# Nanobody mutants against a helix-turn-helix transcriptional regulator

Target, a helix-turn-helix transcriptional regulator: MNIAQKLRAIRQSEGLTQAKFSEISGIALGTLKNYEGGHQDPGIQVVLQVTNAPQFQKYTLWLMTDKTAPEAGQIAPALAHSGPESTESNHSAKRIG

Starting nanobody, numbered sequentially along the chain: QLQLVESGGGLVQPGGSLRLSCEASGFTFHTLLSGWYRQAPGKQRELVAFINLGGWTNYADSVKGRFTISRDNAKNTVYLQMNSLRPEDTAIYYCAKLEFFGSHRMELYWGKGTPVTVSS

This is the structural model for those sequences.
Amino acid sequence: MNIAQKLRAIRQSEGLTQAKFSEISGIALGTLKNYEGGHQDPGIQVVLQVTNAPQFQKYTLWLMTDKTAPEAGQIAPALAHSGPESTESNHSAKRIG
Amino acid sequence: QLQLVESGGGLVQPGGSLRLSCEASGFTFHTLLSGWYRQAPGKQRELVAFINLGGWTNYADSVKGRFTISRDNAKNTVYLQMNSLRPEDTAIYYCAKLEFFGSHRMELYWGKGTPVTVSS
Repeated sequence: MNIAQKLRAIRQSEGLTQAKFSEISGIALGTLKNYEGGHQDPGIQVVLQVTNAPQFQKYTLWLMTDKTAPEAGQIAPALAHSGPESTESNHSAKRIG
Repeated sequence: QLQLVESGGGLVQPGGSLRLSCEASGFTFHTLLSGWYRQAPGKQRELVAFINLGGWTNYADSVKGRFTISRDNAKNTVYLQMNSLRPEDTAIYYCAKLEFFGSHRMELYWGKGTPVTVSS
């Protein structure tokens, strides 16, 4: 899933319209429509806006890494279509020592 | 070029305290998350705590109320204050930073880990 698809999954899991998601996150409605329509890719500011909203904070780890940590209240959206690797944290990452 | 240098681990008795530090160099100002993970023998690496760019913190239920994550942006350092330590906190603790590159790419960087042993 790309970031735009993940944003839509979060919105749908919360039962929100695009207009209501726009209000909560602070993303302009036209911009959100462009993301979900595949016409524009979300950047860093959008990721920050969503993860700073208390209602969506629980998706922060998943949105950013595809990982979950249910023991820390970090979950994937219930309606995530591609069945994320939400219960496994096995994604490779660069080690810096 | 990005380096994460952890310190502050060691051996401590139950009920004791440790403060872990993670100093980063090569930081690009696009760190979305800074955090601590731990891995006990025979277990998967698990999230302990993270702090996002806006200062919002998140903790594993097992450490909530005992551990505090903080950061010093001027020193590019993230801390984990660990109080009331228990034997089940014994693990290798890893510093992690999620860096944002361009408009779409995020990469997770890890330190080498610092061992913490809680034992009488």

All structures and mutation effects here are inferred from a model's predictions of the complex, and none is measured.

## CDR2 and CDR3 around target Met64 and Gln74

M106V makes the nanobody less likely to bind, by the model. In the starting design, Met106 of CDR3 rests against Met64 on a target helix. The shorter, branched valine may not reach as far, though the model cannot place this mutant reliably.

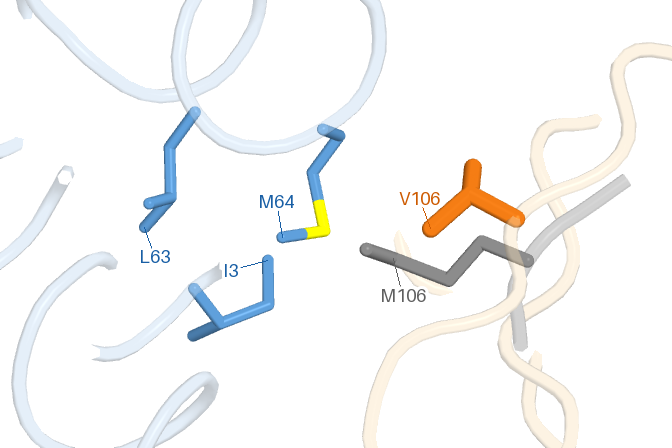
M106V near target Ile3, Leu63 and Met64, with the old side chain in gray, the new one in orange and target residues in blue. These views use one predicted model apiece and draw its polar contacts as dashes; the discussion ignores those that don't recur across predictions.

N58H, in CDR2, also lowers the predicted chance of binding. Asn58 hydrogen-bonds to the backbone of target Ala72 and lies against target Gln74. The mutant's position is uncertain, but a ring may fit this target loop less well than a small amide.

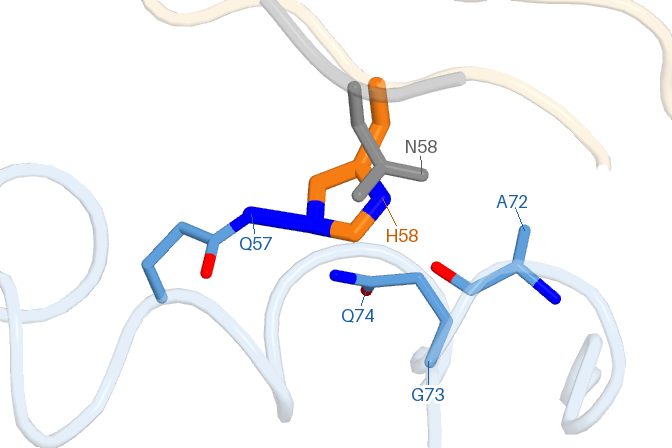
N58H with target Gln57, Ala72, Gly73 and Gln74.

The model rates F50Y/L98I less likely to bind. Phe50 in CDR2 contacts target Thr60 and Gln74, while Leu98 in CDR3 contacts target Met64 and Thr65. One mutation adds a hydroxyl and the other moves a branch point. With no dependable structure, neither can be singled out.

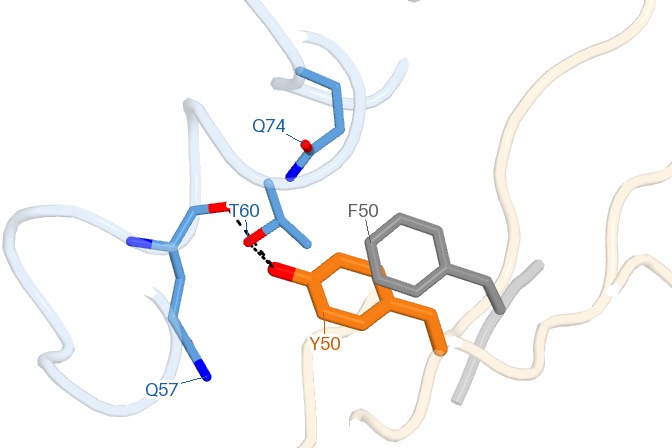
F50Y with target Gln57, Thr60 and Gln74.

With N52W, predicted binding becomes less likely. The nanobody's Asn52, in CDR2, hydrogen-bonds to the target's Asn52. Tryptophan may be too bulky here, although its contacts cannot be established.

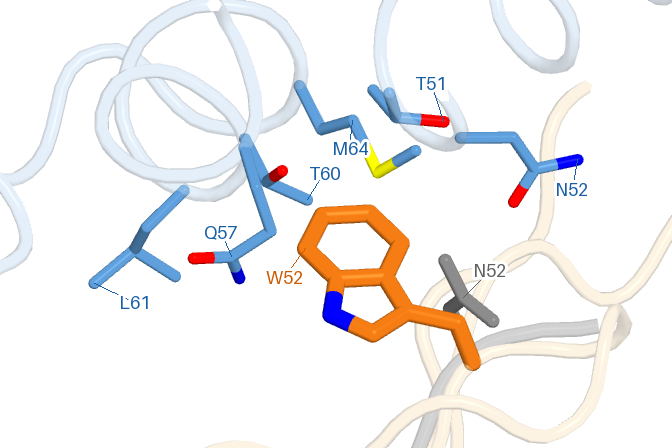
N52W laid onto the earlier design's pose, near target Thr51, Asn52, Thr60 and Met64.

Y109L leaves the modelled likelihood of binding about the same and is not kept. Tyr109 in CDR3 has no consistent contact with the target, which may explain the indifference. The mutant's own placement is uncertain.

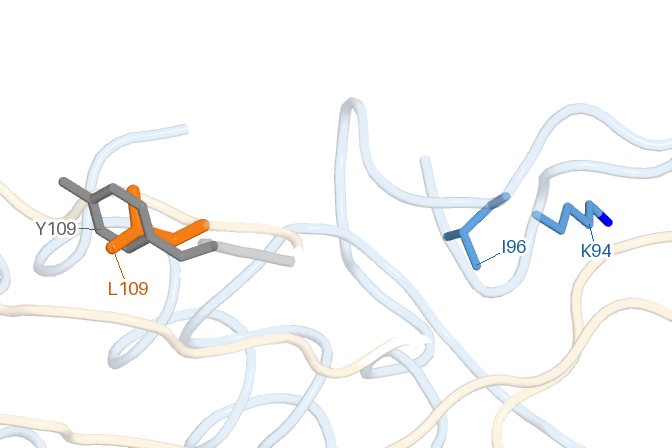
Y109L with target Lys94 and Ile96.

N58R/L108G is less likely to bind, according to the model, so the starting sequence remains the working design. It replaces the amide that meets target Ala72 and Gln74 with a long, charged side chain, and removes a CDR3 leucine that grazes target Lys67. Either could matter, and no trustworthy arrangement emerges.

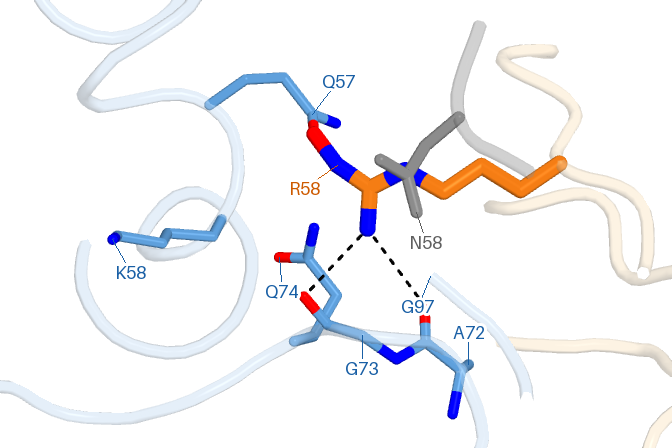
N58R with target residues including Gln57, Lys58, Ala72 and Gln74.

## The target's Asp41 loop and Ile44–Asn52 helix

H104S makes the nanobody far more likely to bind, by the model, and becomes the working design. His104 in CDR3 only brushes target Asp41, and Ser104 only brushes target Ile3. These contacts do not explain so large a gain. A smaller side chain may simply let the loop settle more easily.

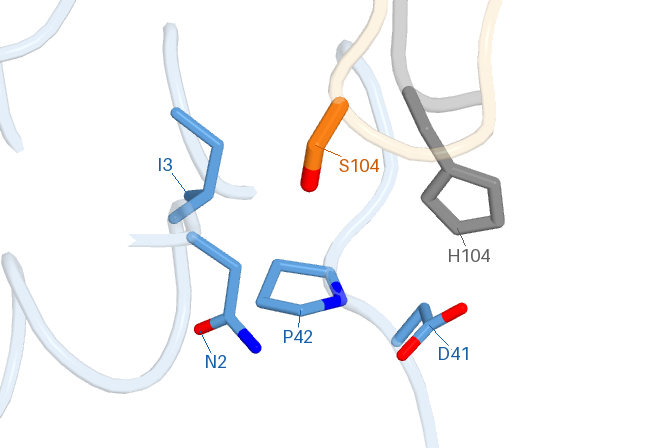
H104S with target Asn2, Ile3, Asp41 and Pro42.

Against this working design, L32I/T57Y is predicted to be far less likely to bind. Leu32 in CDR1 sits against hydrophobic target Ile44 and Met64, whereas Thr57 in CDR2 hardly reaches target Gln57. Altered branching could spoil the first contact, or tyrosine could crowd the second. The model offers no reliable complex to decide between them.

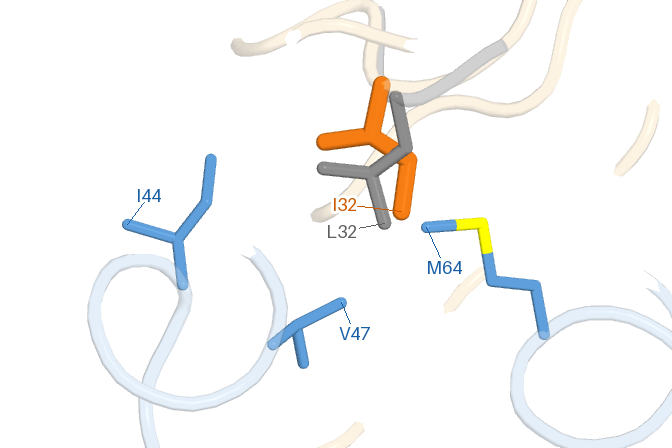
L32I with target Ile44, Val47 and Met64.

G54N/Y59W, both in CDR2, reduces the modelled chance of binding. Asn54 hydrogen-bonds to target Asn52, which glycine only skimmed, and position 59 stays in marginal contact with target Ala72. Trp56 and Leu108 gain contacts with target Gln57 and Thr65, respectively. However, the nanobody's Asn52 and Trp56 lose their hydrogen bonds to target Asn52, and His30 leaves target Ile44. The new bond may come at the expense of existing ones.

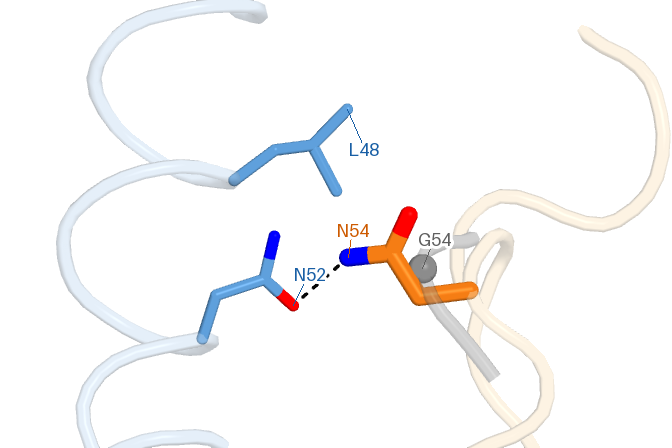
G54N with target Leu48 and Asn52.

## CDR3 beside target Thr65 and Lys67

L98T/L108E is far more likely to bind in the model's view, and both mutations are carried forward. Thr98 keeps leucine's contact with target Met64 but gives up target Thr65. Glu108 now lies against that threonine and forms a salt bridge with target Lys67, which Leu108 scarcely touched. Trp56 also settles against target Gln57, and Ser104 against target Ile3. The charge pair is a plausible reason for the gain, but neither mutation is tested alone.

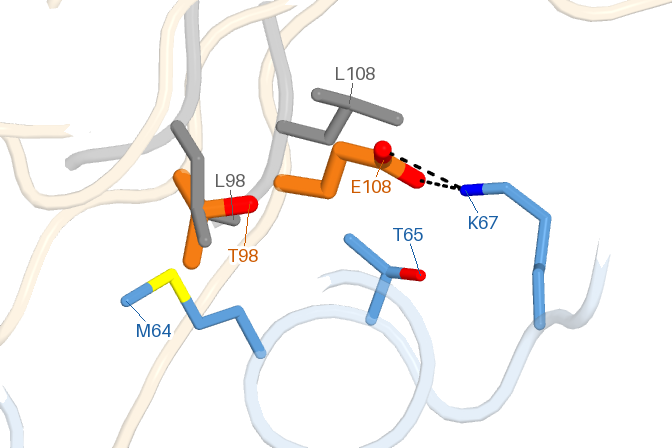
L98T/L108E with target Met64, Thr65 and Lys67.

## The helix face at target Ile44, Leu48 and Thr51

N52H raises the predicted likelihood of binding and joins the working design. The nanobody's Asn52 is by now only loosely in touch with target Thr51 and Asn52, whereas His52 presses against target Thr51 and hydrogen-bonds to it. Trp56 gains a bond to the same residue's backbone and a contact with target Thr60, which Phe50 loses. Ser104 trades its contact with target Ile3 for a bond to the backbone of target Pro42. Histidine seems to offer more reach than asparagine without the bulk of tryptophan, although that residue was tried in a different background.

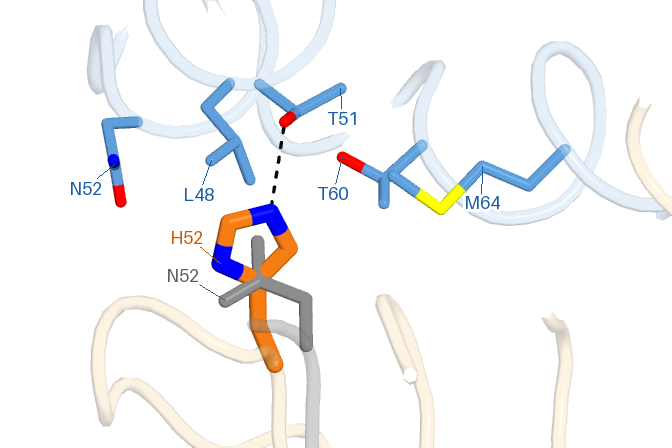
N52H with target Leu48, Thr51, Asn52, Thr60 and Met64.

By the model, L32R/L53Y is less likely to bind. Arg32 still lies against target Ile44, Leu48 and Met64, and Tyr53 in CDR2 still meets target Leu48. Other CDR2 residues gain contacts with target Asn52 and Thr60, but His30 loses target Ile44, Phe100 loses target Gly43, and Ser104 loses its backbone bond. A charge on this hydrophobic patch may be costly, though the tyrosine could also contribute.

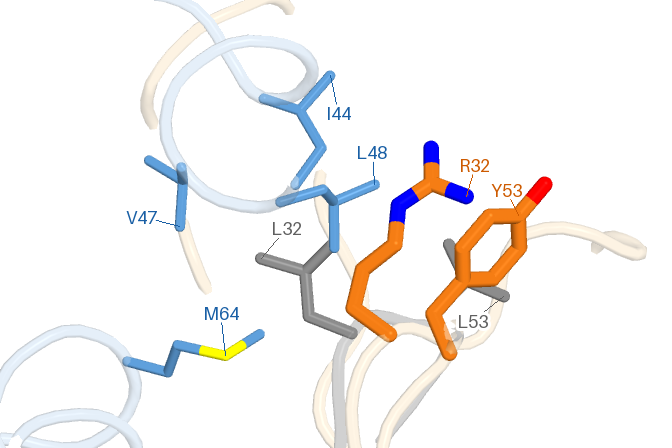
L32R/L53Y with target Ile44, Val47, Leu48 and Met64.

L32Y sharply lowers the predicted chance of binding. The nanobody shifts on the target, and Tyr32 only grazes target Ala76 and Pro77 instead of covering leucine's hydrophobic patch. Ser104 loses its bond to target Pro42, and Met106 loses contact with target Ile3. The ring is probably too large for the space leucine fills.

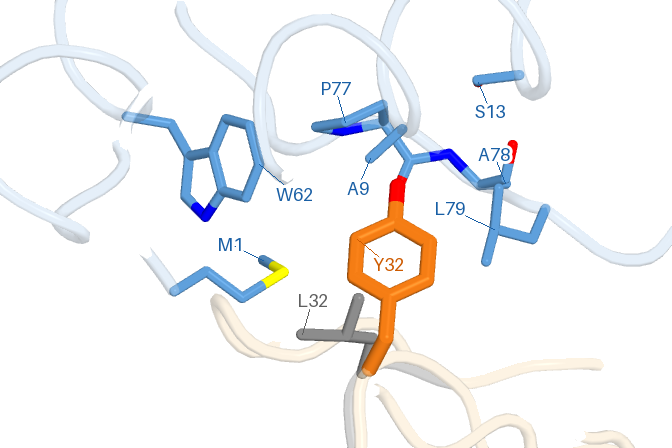
L32Y with the old binder laid onto the new pose, near target residues including Trp62, Pro77, Ala78 and Leu79.

F100H is also far less likely to bind, the model finds. Phe100 in CDR3 covers target Gly43 and Ile44, while histidine keeps only the isoleucine. The nanobody moves, separating His30 from target Ile44, Tyr37 from target Lys67 and Ser104 from target Pro42. The smaller, more polar ring appears to be a poorer match for this nonpolar surface.

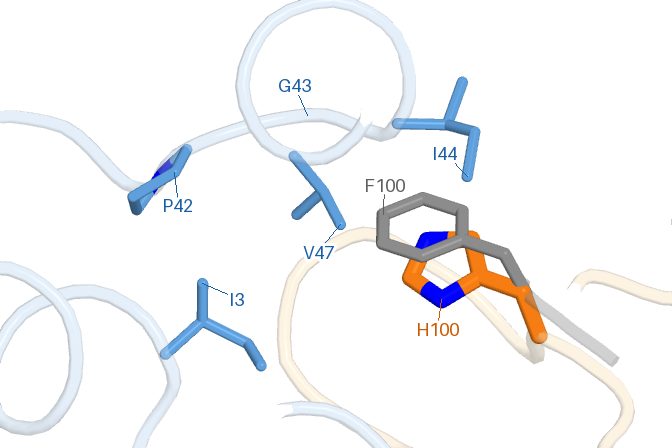
F100H with target Ile3, Pro42, Gly43, Ile44 and Val47.

## CDR2 between target Thr60 and the Ala72–Gln74 loop

Predicted binding is less likely with W56N. Trp56 hydrogen-bonds to the backbone of target Thr51 and spreads across target Gln57 and Thr60, whereas asparagine makes only glancing contact with target Thr51 and Asn52. Phe50 picks up target Thr60 and His52 picks up target Met64, but this apparently does not replace the broad indole ring and its bond.

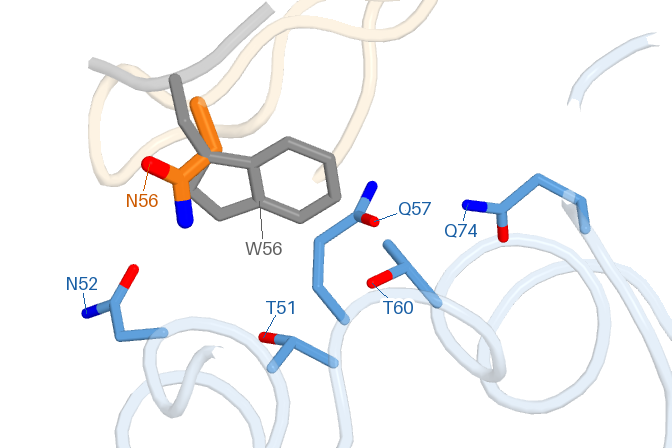
W56N with target Thr51, Asn52, Gln57, Thr60 and Gln74.

F50Y on its own is less likely to bind than the working design, by the model. Tyrosine keeps the contact with target Gln74, adds a hydrogen bond to it and reaches target Leu61. Trp56 gains a bond to target Asn52, and Ser104 a contact with target Ile3. Yet Asn58 loses its own bond to target Gln74, suggesting that the hydroxyl competes for a partner already well served.

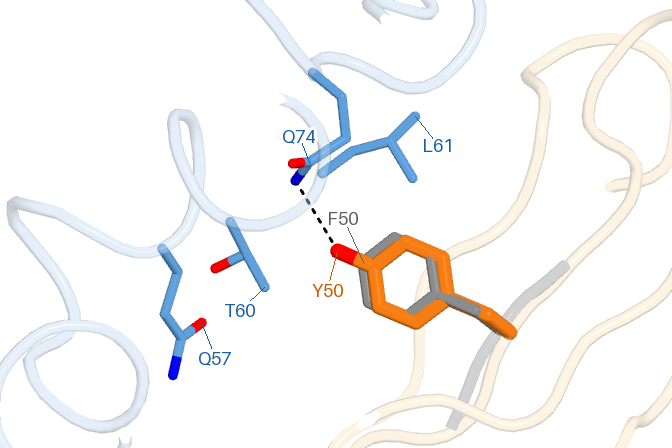
F50Y with target Gln57, Thr60, Leu61 and Gln74.

The model judges N58Y far less likely to bind. Asn58 hydrogen-bonds to target Gln74 and the backbone of target Ala72. Tyrosine lies along the same loop and bonds to the backbone of target Ala72 and Gly73, but no longer to the glutamine. Framework Asp61 also loses its backbone-to-backbone bond with target Glu71. The larger side chain may hold the framework away, consistent with the poorer showing of the histidine and arginine mutants.

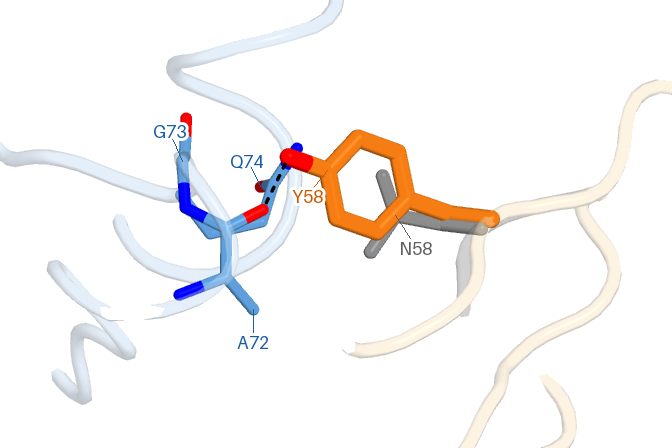
N58Y with target Ala72, Gly73 and Gln74.

## The whole interface

The best design of the series carries N52H/L98T/H104S/L108E. By the model it is far more likely to bind than the start, and its interface is predicted with confidence.

Final sequence: QLQLVESGGGLVQPGGSLRLSCEASGFTFHTLLSGWYRQAPGKQRELVAFIHLGGWTNYADSVKGRFTISRDNAKNTVYLQMNSLRPEDTAIYYCAKTEFFGSSRMEEYWGKGTPVTVSS

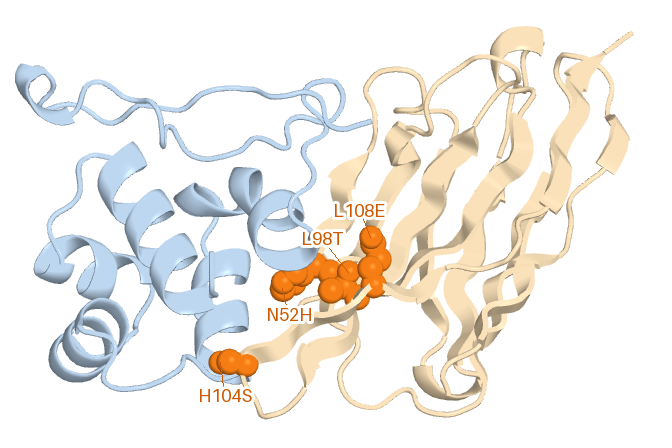
The final complex, with the target in pale blue, the nanobody in pale orange and side chains that differ from the start as orange spheres.

The predictions favor close-fitting hydrophobic side chains over target Ile44, Leu48 and Met64, supplied by the nanobody's Leu32, Leu33, Leu53, Phe100 and Met106. Tyrosine at 32 and histidine at 100 are strongly disfavored, and valine at 106 also fares worse.

Around that patch, they favor hydrogen-bonding groups of suitable size: His52 and the broad Trp56 at target Thr51, and a compact Asn58 at target Ala72 and Gln74. In CDR3 they favor a small serine at 104, near the backbone of target Pro42, and Thr98 together with an acidic Glu108 facing target Lys67.

They argue against larger residues at 58, tryptophan at 52, shrinking 56 to asparagine and adding a hydroxyl at 50. Extra contacts do not guarantee better predicted binding, especially when they displace hydrogen bonds that neighboring residues already make.